# Antibody Fv substitutions against a CRM domain-containing protein

The target is a CRM domain-containing protein from Thermoprotei.

Target sequence: MSSEKEFRRKLERRDVNRIMSTEKAVIRIGVKGLTEGLLNEIKRQLNARGVIKIRVLKSVREKITEEDLKEFLRKINARIISRRGYVYLVAKT

Starting Fv, numbered sequentially along each chain: VH: EVKLVESGGDLVKPGGSLKLSCAASGFTFSNYDMSWVRQTPDKRLEWVATITARGKYTYYPDSVKGRFTISRDNAKNTLYLQMSSLKSEDTAMYYCARLLEFSWDDLDYWGQGTTVTVSS VL: DIELTQSPSSLTVTAGEKVTMSCKSSQSFSVGKYVGLDLTWYQQKPGQPPKLLIYWASNRASGVPDRFTGSGSGRDFTLTISSVQAEDLAVYYCQNNRHFTITFGAGTKLELK

Here is the predicted structure of the unmutated complex.
Amino acid sequence: MSSEKEFRRKLERRDVNRIMSTEKAVIRIGVKGLTEGLLNEIKRQLNARGVIKIRVLKSVREKITEEDLKEFLRKINARIISRRGYVYLVAKT
Amino acid sequence: EVKLVESGGDLVKPGGSLKLSCAASGFTFSNYDMSWVRQTPDKRLEWVATITARGKYTYYPDSVKGRFTISRDNAKNTLYLQMSSLKSEDTAMYYCARLLEFSWDDLDYWGQGTTVTVSS
Amino acid sequence: DIELTQSPSSLTVTAGEKVTMSCKSSQSFSVGKYVGLDLTWYQQKPGQPPKLLIYWASNRASGVPDRFTGSGSGRDFTLTISSVQAEDLAVYYCQNNRHFTITFGAGTKLELK
């Protein structure tokens, strides 16, 4: 196994700002809420991508607090690293 | 200016109880997750408890789970640590610390600490 | 359980020298193409509480001088001070918060001759 063929990029604040401005949300959280199925999907996407955007849809914004989302993500060792309104950038720890 | 001031540290006997307070000012307290971290006499740092900004969720290491309770009063801008069943290994300087917004791992402001001594 | 091993336990150097200290994790922090997100460095000067120095392995906290550089990935992280000043006399701790279990290294004490 050659480490010379793998290049790993550090996540910097300008990268976070660019991703939040330009990329579409990979996961949308709607009326079904914070389900086990959603948690498994987020885990799969994080394993594949490392960092993903999650949007909390308008219909559930009063039901799903940021605090609830933090606890939900904690279960799969993930955390919120940026927020813009109800769009969150989430990384696996 | 962010300011955190701990109080309530004392000398207590093993098995005893003690409640620590941390007065917060210079920021919107209710927007921040808060932690207690202790520094034992050998200068090691140990995380003790975390509470979310609205107080809905609390987290503890196994060493204190069931004995310590973190709480907050956002109307008084005050963080608390209720300690019970105290042991000699709980002897430490106890710091109140603020978690950086959107982070579990960055304690960006720390208080000066309050000393708890558990001794016969 | 994640363990953080810091080395050396202490350093004695002359002002102006370059200093490098190590923090090794028992588990890798690499996920996909992003690494080091949960590795933090603190500085604790004598008689003071710890102060945030570096977060996400390499990002300086506000007000931290350019002479402090964090680097590393996977399991191996370093803190470098390019030209040590008298005010840098402190104990330096690394920290992780993986699995929402906050762990600290034992510290590296920096002393000046």

All structures here are predicted, and the binding outcomes are computed from them rather than measured.

1. Light Trp56→Leu retains the predicted affinity of the running best, here the starting Fv. The CDR-L2 tryptophan lies against a hydrophobic patch of target Leu11, Val16 and Ile81, whereas leucine finds no lasting contact. New contacts elsewhere, including heavy Trp104 against target Lys70, may compensate. The substitution is not kept.

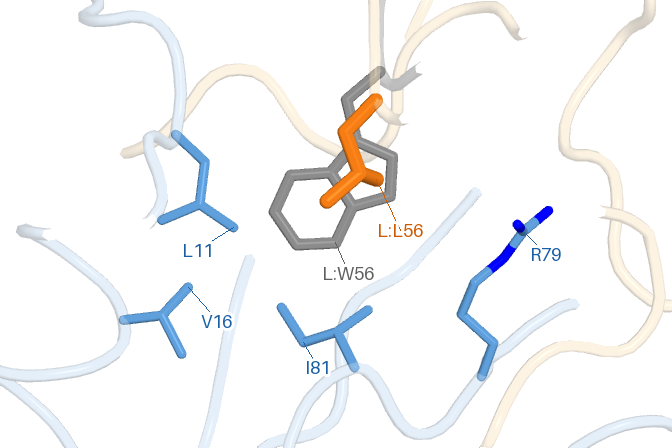
Light Trp56→Leu, with the old side chain in gray, the new one in orange and target Leu11, Val16, Arg79 and Ile81 in blue. In every panel, a dashed line is a polar contact in that particular model; the discussion ignores those that don't recur across predictions.

2. The effect of heavy Arg54→Val on predicted binding is neutral. Either residue at this CDR-H2 position rests against target Glu67 and makes a backbone hydrogen bond to it, so these contacts apparently do not need arginine's charge. Arg54 stays.

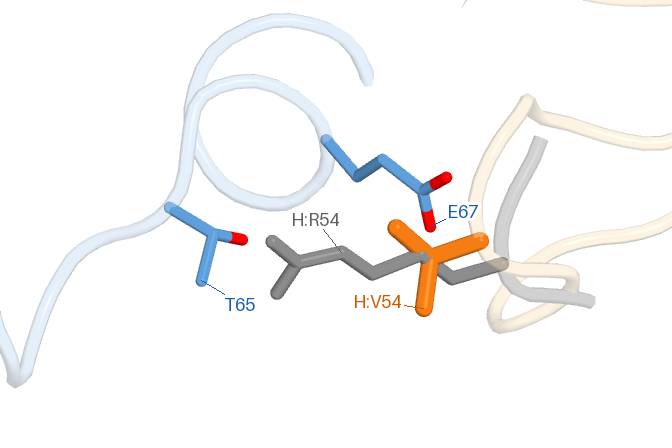
Heavy Arg54→Val beside target Thr65 and Glu67.

3. With heavy Arg54→Asp, heavy Asp105→Phe and light Ser30→Gly introduced, computed affinity falls sharply. The design cannot be placed reliably on the target, leaving only the old contacts as a guide. Heavy Asp54 would put a negative charge beside target Glu67, and heavy Phe105 cannot keep the CDR-H3 salt bridge to target Arg79. Light Ser30 only grazes target Arg8. Either charge change could be costly, but neither is isolated. All three substitutions are dropped.

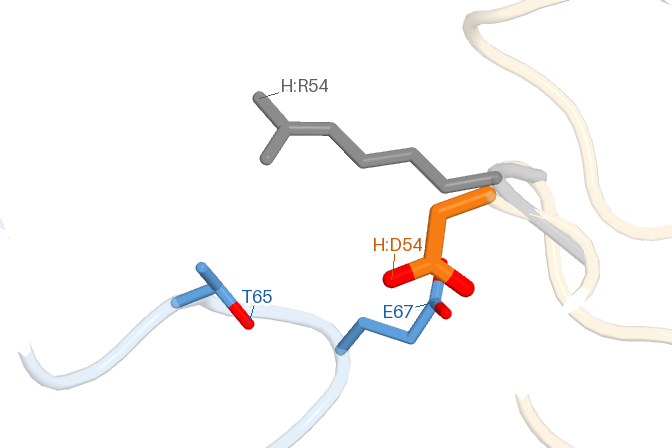
Heavy Arg54→Asp laid onto the earlier design's pose, with target Thr65 and Glu67.

4. After light Val31→Asn, the binder is predicted to bind tighter. In CDR-L1, valine simply leans on target Lys92. Asparagine sits against both target Gly50 and Lys92 and hydrogen-bonds to their backbone, suggesting that a short amide suits these main-chain groups. Elsewhere, light Asn59 gains a hydrogen bond to the backbone of target Leu11, while light Tyr55 loses its bond to target Arg13. This design becomes the running best.

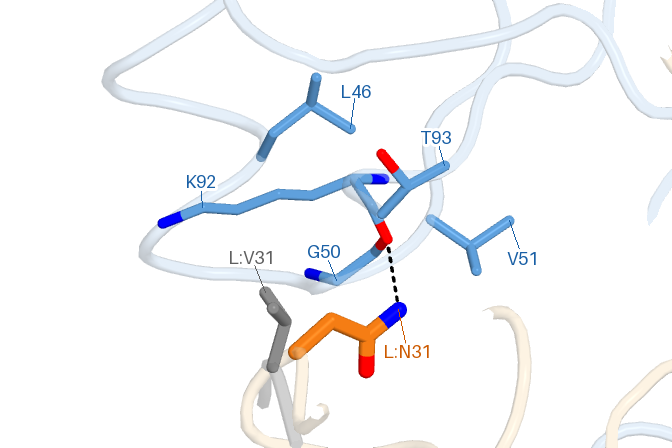
Light Val31→Asn among target Leu46, Gly50, Val51, Lys92 and Thr93.

5. Following heavy Thr52→Ser, heavy Phe102→Pro and light Asn31→Lys, modelled binding is essentially unaltered. Serine preserves threonine's packing and hydrogen bond from CDR-H2 to target Glu67. In CDR-H3, phenylalanine covers target Ile80, Ser82 and Arg83, while proline reaches only Ser82. Lysine gives up asparagine's hydrogen bonds and merely brushes target Arg8 and Thr93. New CDR-L1 contacts with target Arg8 and Arg49 may offset the losses, though the individual effects cannot be separated. The running best is unchanged.

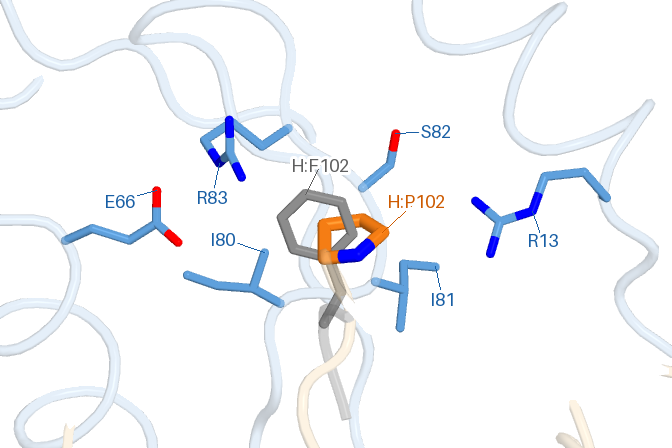
Heavy Phe102→Pro near target Glu66, Ile80, Ile81, Ser82 and Arg83.

6. Light Ser30→Asp leaves predicted affinity level with the running best. The CDR-L1 serine now hydrogen-bonds to target Arg8, but aspartate hardly reaches that arginine and forms no salt bridge despite the complementary charge. Light Arg98 gains a hydrogen bond to the backbone of target Thr93, and light His99 loses contact with target Arg74. The substitution is not carried forward.

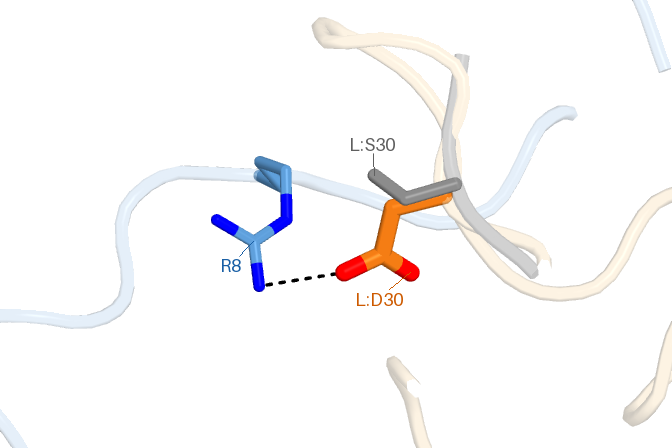
Light Ser30→Asp beside target Arg8.

7. The effect of light Phe100→Ser on computed binding is detrimental. The CDR-L3 phenylalanine lies against Arg74 on a target helix. Serine still touches that arginine and adds a hydrogen bond, while light His99 loses contact with it. The broad ring probably offers the arginine more than a small hydroxyl can, since surface hydrogen bonds compete with water. Light Phe100 stays.

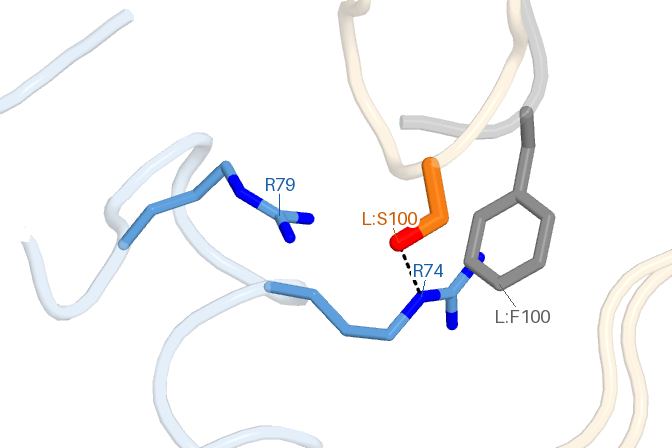
Light Phe100→Ser with target Arg74 and Arg79.

8. With light Asn97→His introduced, predicted affinity holds steady. Both residues at this CDR-L3 position only skim target Arg79, and histidine also grazes target Thr93. Light Tyr55 regains its hydrogen bond to target Arg13 as light His99 parts from target Arg74, apparently an even trade. The running best stands.

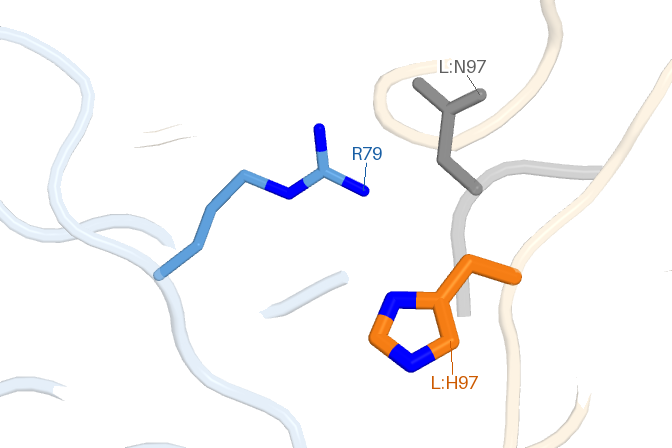
Light Asn97→His beside target Arg79.

9. After heavy Gly55→Ser, the binder is expected to bind as before. This CDR-H2 position makes only marginal contact with target Glu67 as either residue, so the hydroxyl seems to add little. Light Lys33 comes close to the like-charged target Arg9 without an evident net cost. The substitution is not kept.

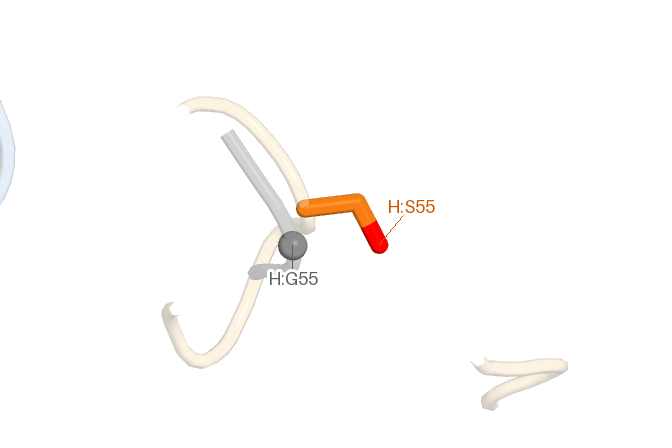
Heavy Gly55→Ser, with no target residue close enough to be drawn.

10. Following heavy Tyr57→Asn, predicted binding is greatly reduced. The CDR-H2 tyrosine spans target Glu67, Asp68 and Glu71 and hydrogen-bonds to Asp68. No dependable complex emerges with asparagine, which is presumably too small to cover this acidic helix face. Heavy Tyr57 stays.

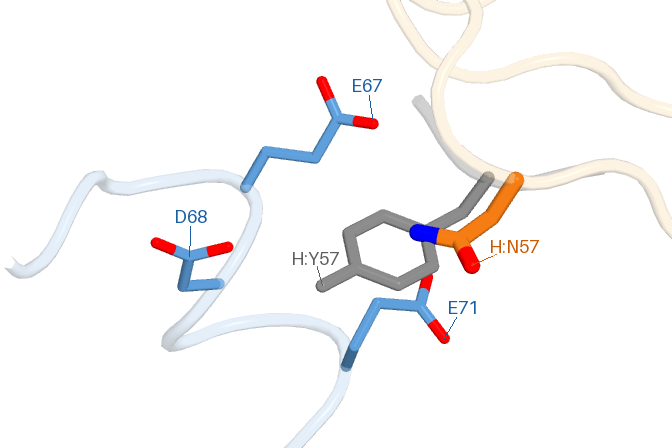
Heavy Tyr57→Asn with target Glu67, Asp68 and Glu71.

11. Heavy Phe102→Pro, light Asn97→His and light His99→Gln together improve predicted affinity over the running best. Proline gives up the packing against target Ile80, Ser82 and Arg83 and just brushes target Ile81. In CDR-L3, light His97 now settles against target Arg79, and light Gln99 trades histidine's contact with target Arg74 for packing and a hydrogen bond at target Asn77. Light Trp56 and Asn59 also pick up contacts with target Arg13. Only the glutamine is absent from earlier neutral designs, but it is not tested alone, so the gain belongs to the combination. All three enter the running best.

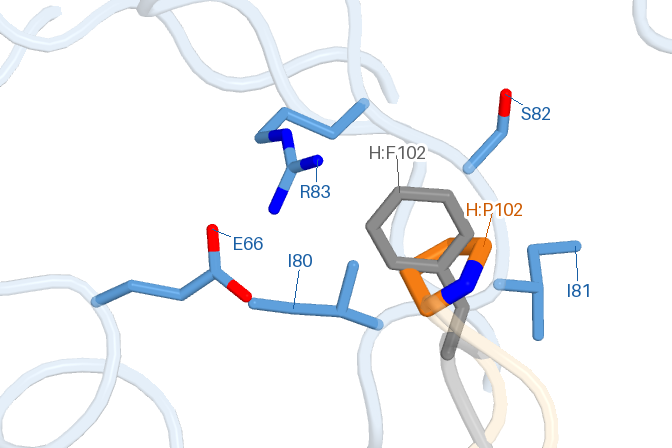
Heavy Phe102→Pro with target Glu66, Ile80, Ile81, Ser82 and Arg83.

12. The effect of light Tyr34→Asn on modelled binding is unfavorable. The CDR-L1 tyrosine nestles among target Arg9, Lys10, Leu11 and Val51. Asparagine instead touches target Gly50 and hydrogen-bonds to its backbone, and light Val35 loses its main-chain bond with target Arg9. New polar contacts, including a salt bridge from light Asp38 to target Arg79, apparently do not replace the ring's packing. The substitution is dropped.

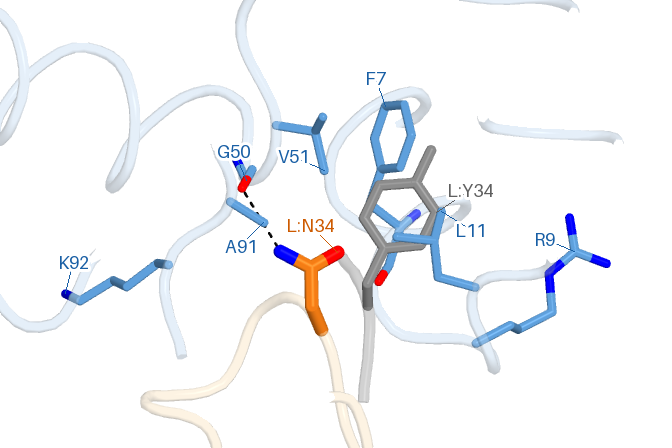
Light Tyr34→Asn among target Phe7, Arg9, Leu11, Gly50 and Val51.

13. With heavy Tyr57→Trp introduced, computed affinity falls. Tryptophan keeps the contacts with target Glu67 and Glu71 and the hydrogen bond to target Asp68, but no longer packs against that aspartate. The loss is milder than with asparagine, suggesting that an aromatic ring helps here and that tyrosine's shape fits better. The running best is unchanged.

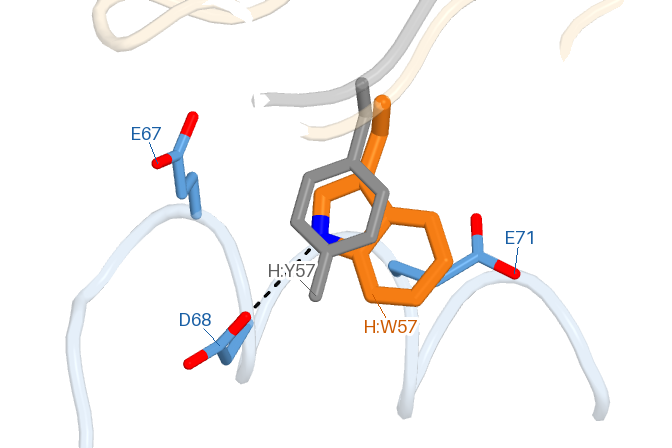
Heavy Tyr57→Trp with target Glu67, Asp68 and Glu71.

14. After heavy Asp33→Thr, heavy Gly55→Val and heavy Pro102→Gly, the binder is predicted to bind far more loosely. Its position on the target is uncertain. Threonine removes the charge behind the CDR-H1 salt bridge to target Lys70. The other two positions scarcely contact the target in the running best, but valine might strain CDR-H2 and glycine might loosen CDR-H3. No single cause can be assigned, and none of the substitutions is kept.

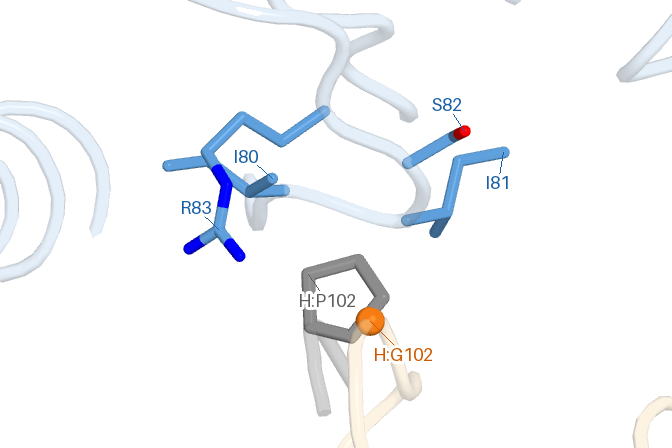
Heavy Pro102→Gly laid onto the earlier design's pose, with target Ile80, Ile81, Ser82 and Arg83.

15. Following light Ser30→Asp, predicted binding is enhanced. In the running best the serine has no stable target contact, whereas aspartate forms a salt bridge with target Arg9. Light Gly32 adds a backbone hydrogen bond to the same arginine, and light Asp38 pairs with target Arg79. This substitution is neutral in design 6, so the changes from design 11 seem to set up its benefit, perhaps by shifting how CDR-L1 meets the target. It is carried forward.

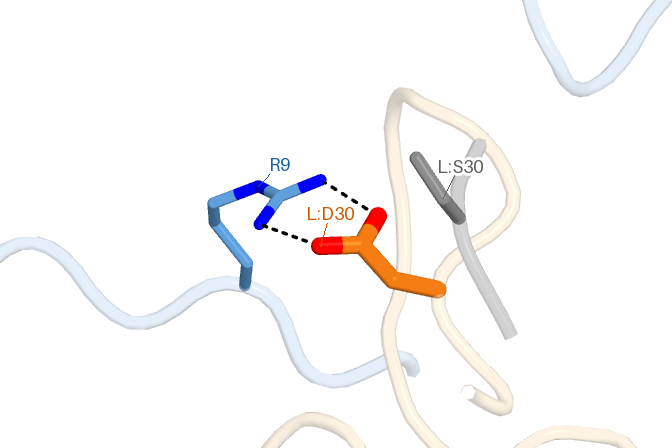
Light Ser30→Asp beside target Arg9, with the old binder laid onto the new pose.

Design 15 is the overall best, with a confidently modelled interface and much better predicted binding than the start. It carries heavy Phe102→Pro and light Ser30→Asp, Val31→Asn, Asn97→His and His99→Gln.

Final sequence: VH: EVKLVESGGDLVKPGGSLKLSCAASGFTFSNYDMSWVRQTPDKRLEWVATITARGKYTYYPDSVKGRFTISRDNAKNTLYLQMSSLKSEDTAMYYCARLLEPSWDDLDYWGQGTTVTVSS VL: DIELTQSPSSLTVTAGEKVTMSCKSSQSFDNGKYVGLDLTWYQQKPGQPPKLLIYWASNRASGVPDRFTGSGSGRDFTLTISSVQAEDLAVYYCQNHRQFTITFGAGTKLELK

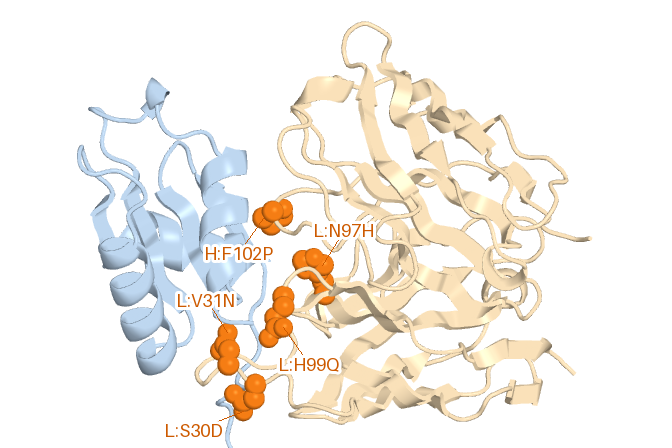
The whole final complex, with the target in pale blue, the binder in pale orange and side chains that differ from the start as orange spheres.

The predictions favor aromatic side chains at heavy 57, light 34 and light 100: tyrosine across the acidic helix face, tyrosine against target Leu11 and Val51, and phenylalanine on target Arg74. Around these, they favor acids facing the target's basic residues: heavy Asp33 at target Lys70, heavy Asp105 and light Asp38 at target Arg79, and light Asp30 where it can reach target Arg9. Amides suit light 31, by the backbone of target Gly50 and Lys92, and light 99, by target Asn77, the latter in combination with light His97 and heavy Pro102. Heavy Val54, heavy Ser55 and light Leu56 are each tolerated without predicted gain.

The predictions argue against replacing the three aromatics with small polar residues, even where a new hydrogen bond forms, and against enlarging heavy Tyr57 to tryptophan. Removing the heavy Asp33 or Asp105 salt bridge, or placing an acid beside target Glu67, also looks risky, although that evidence comes only from combined substitutions.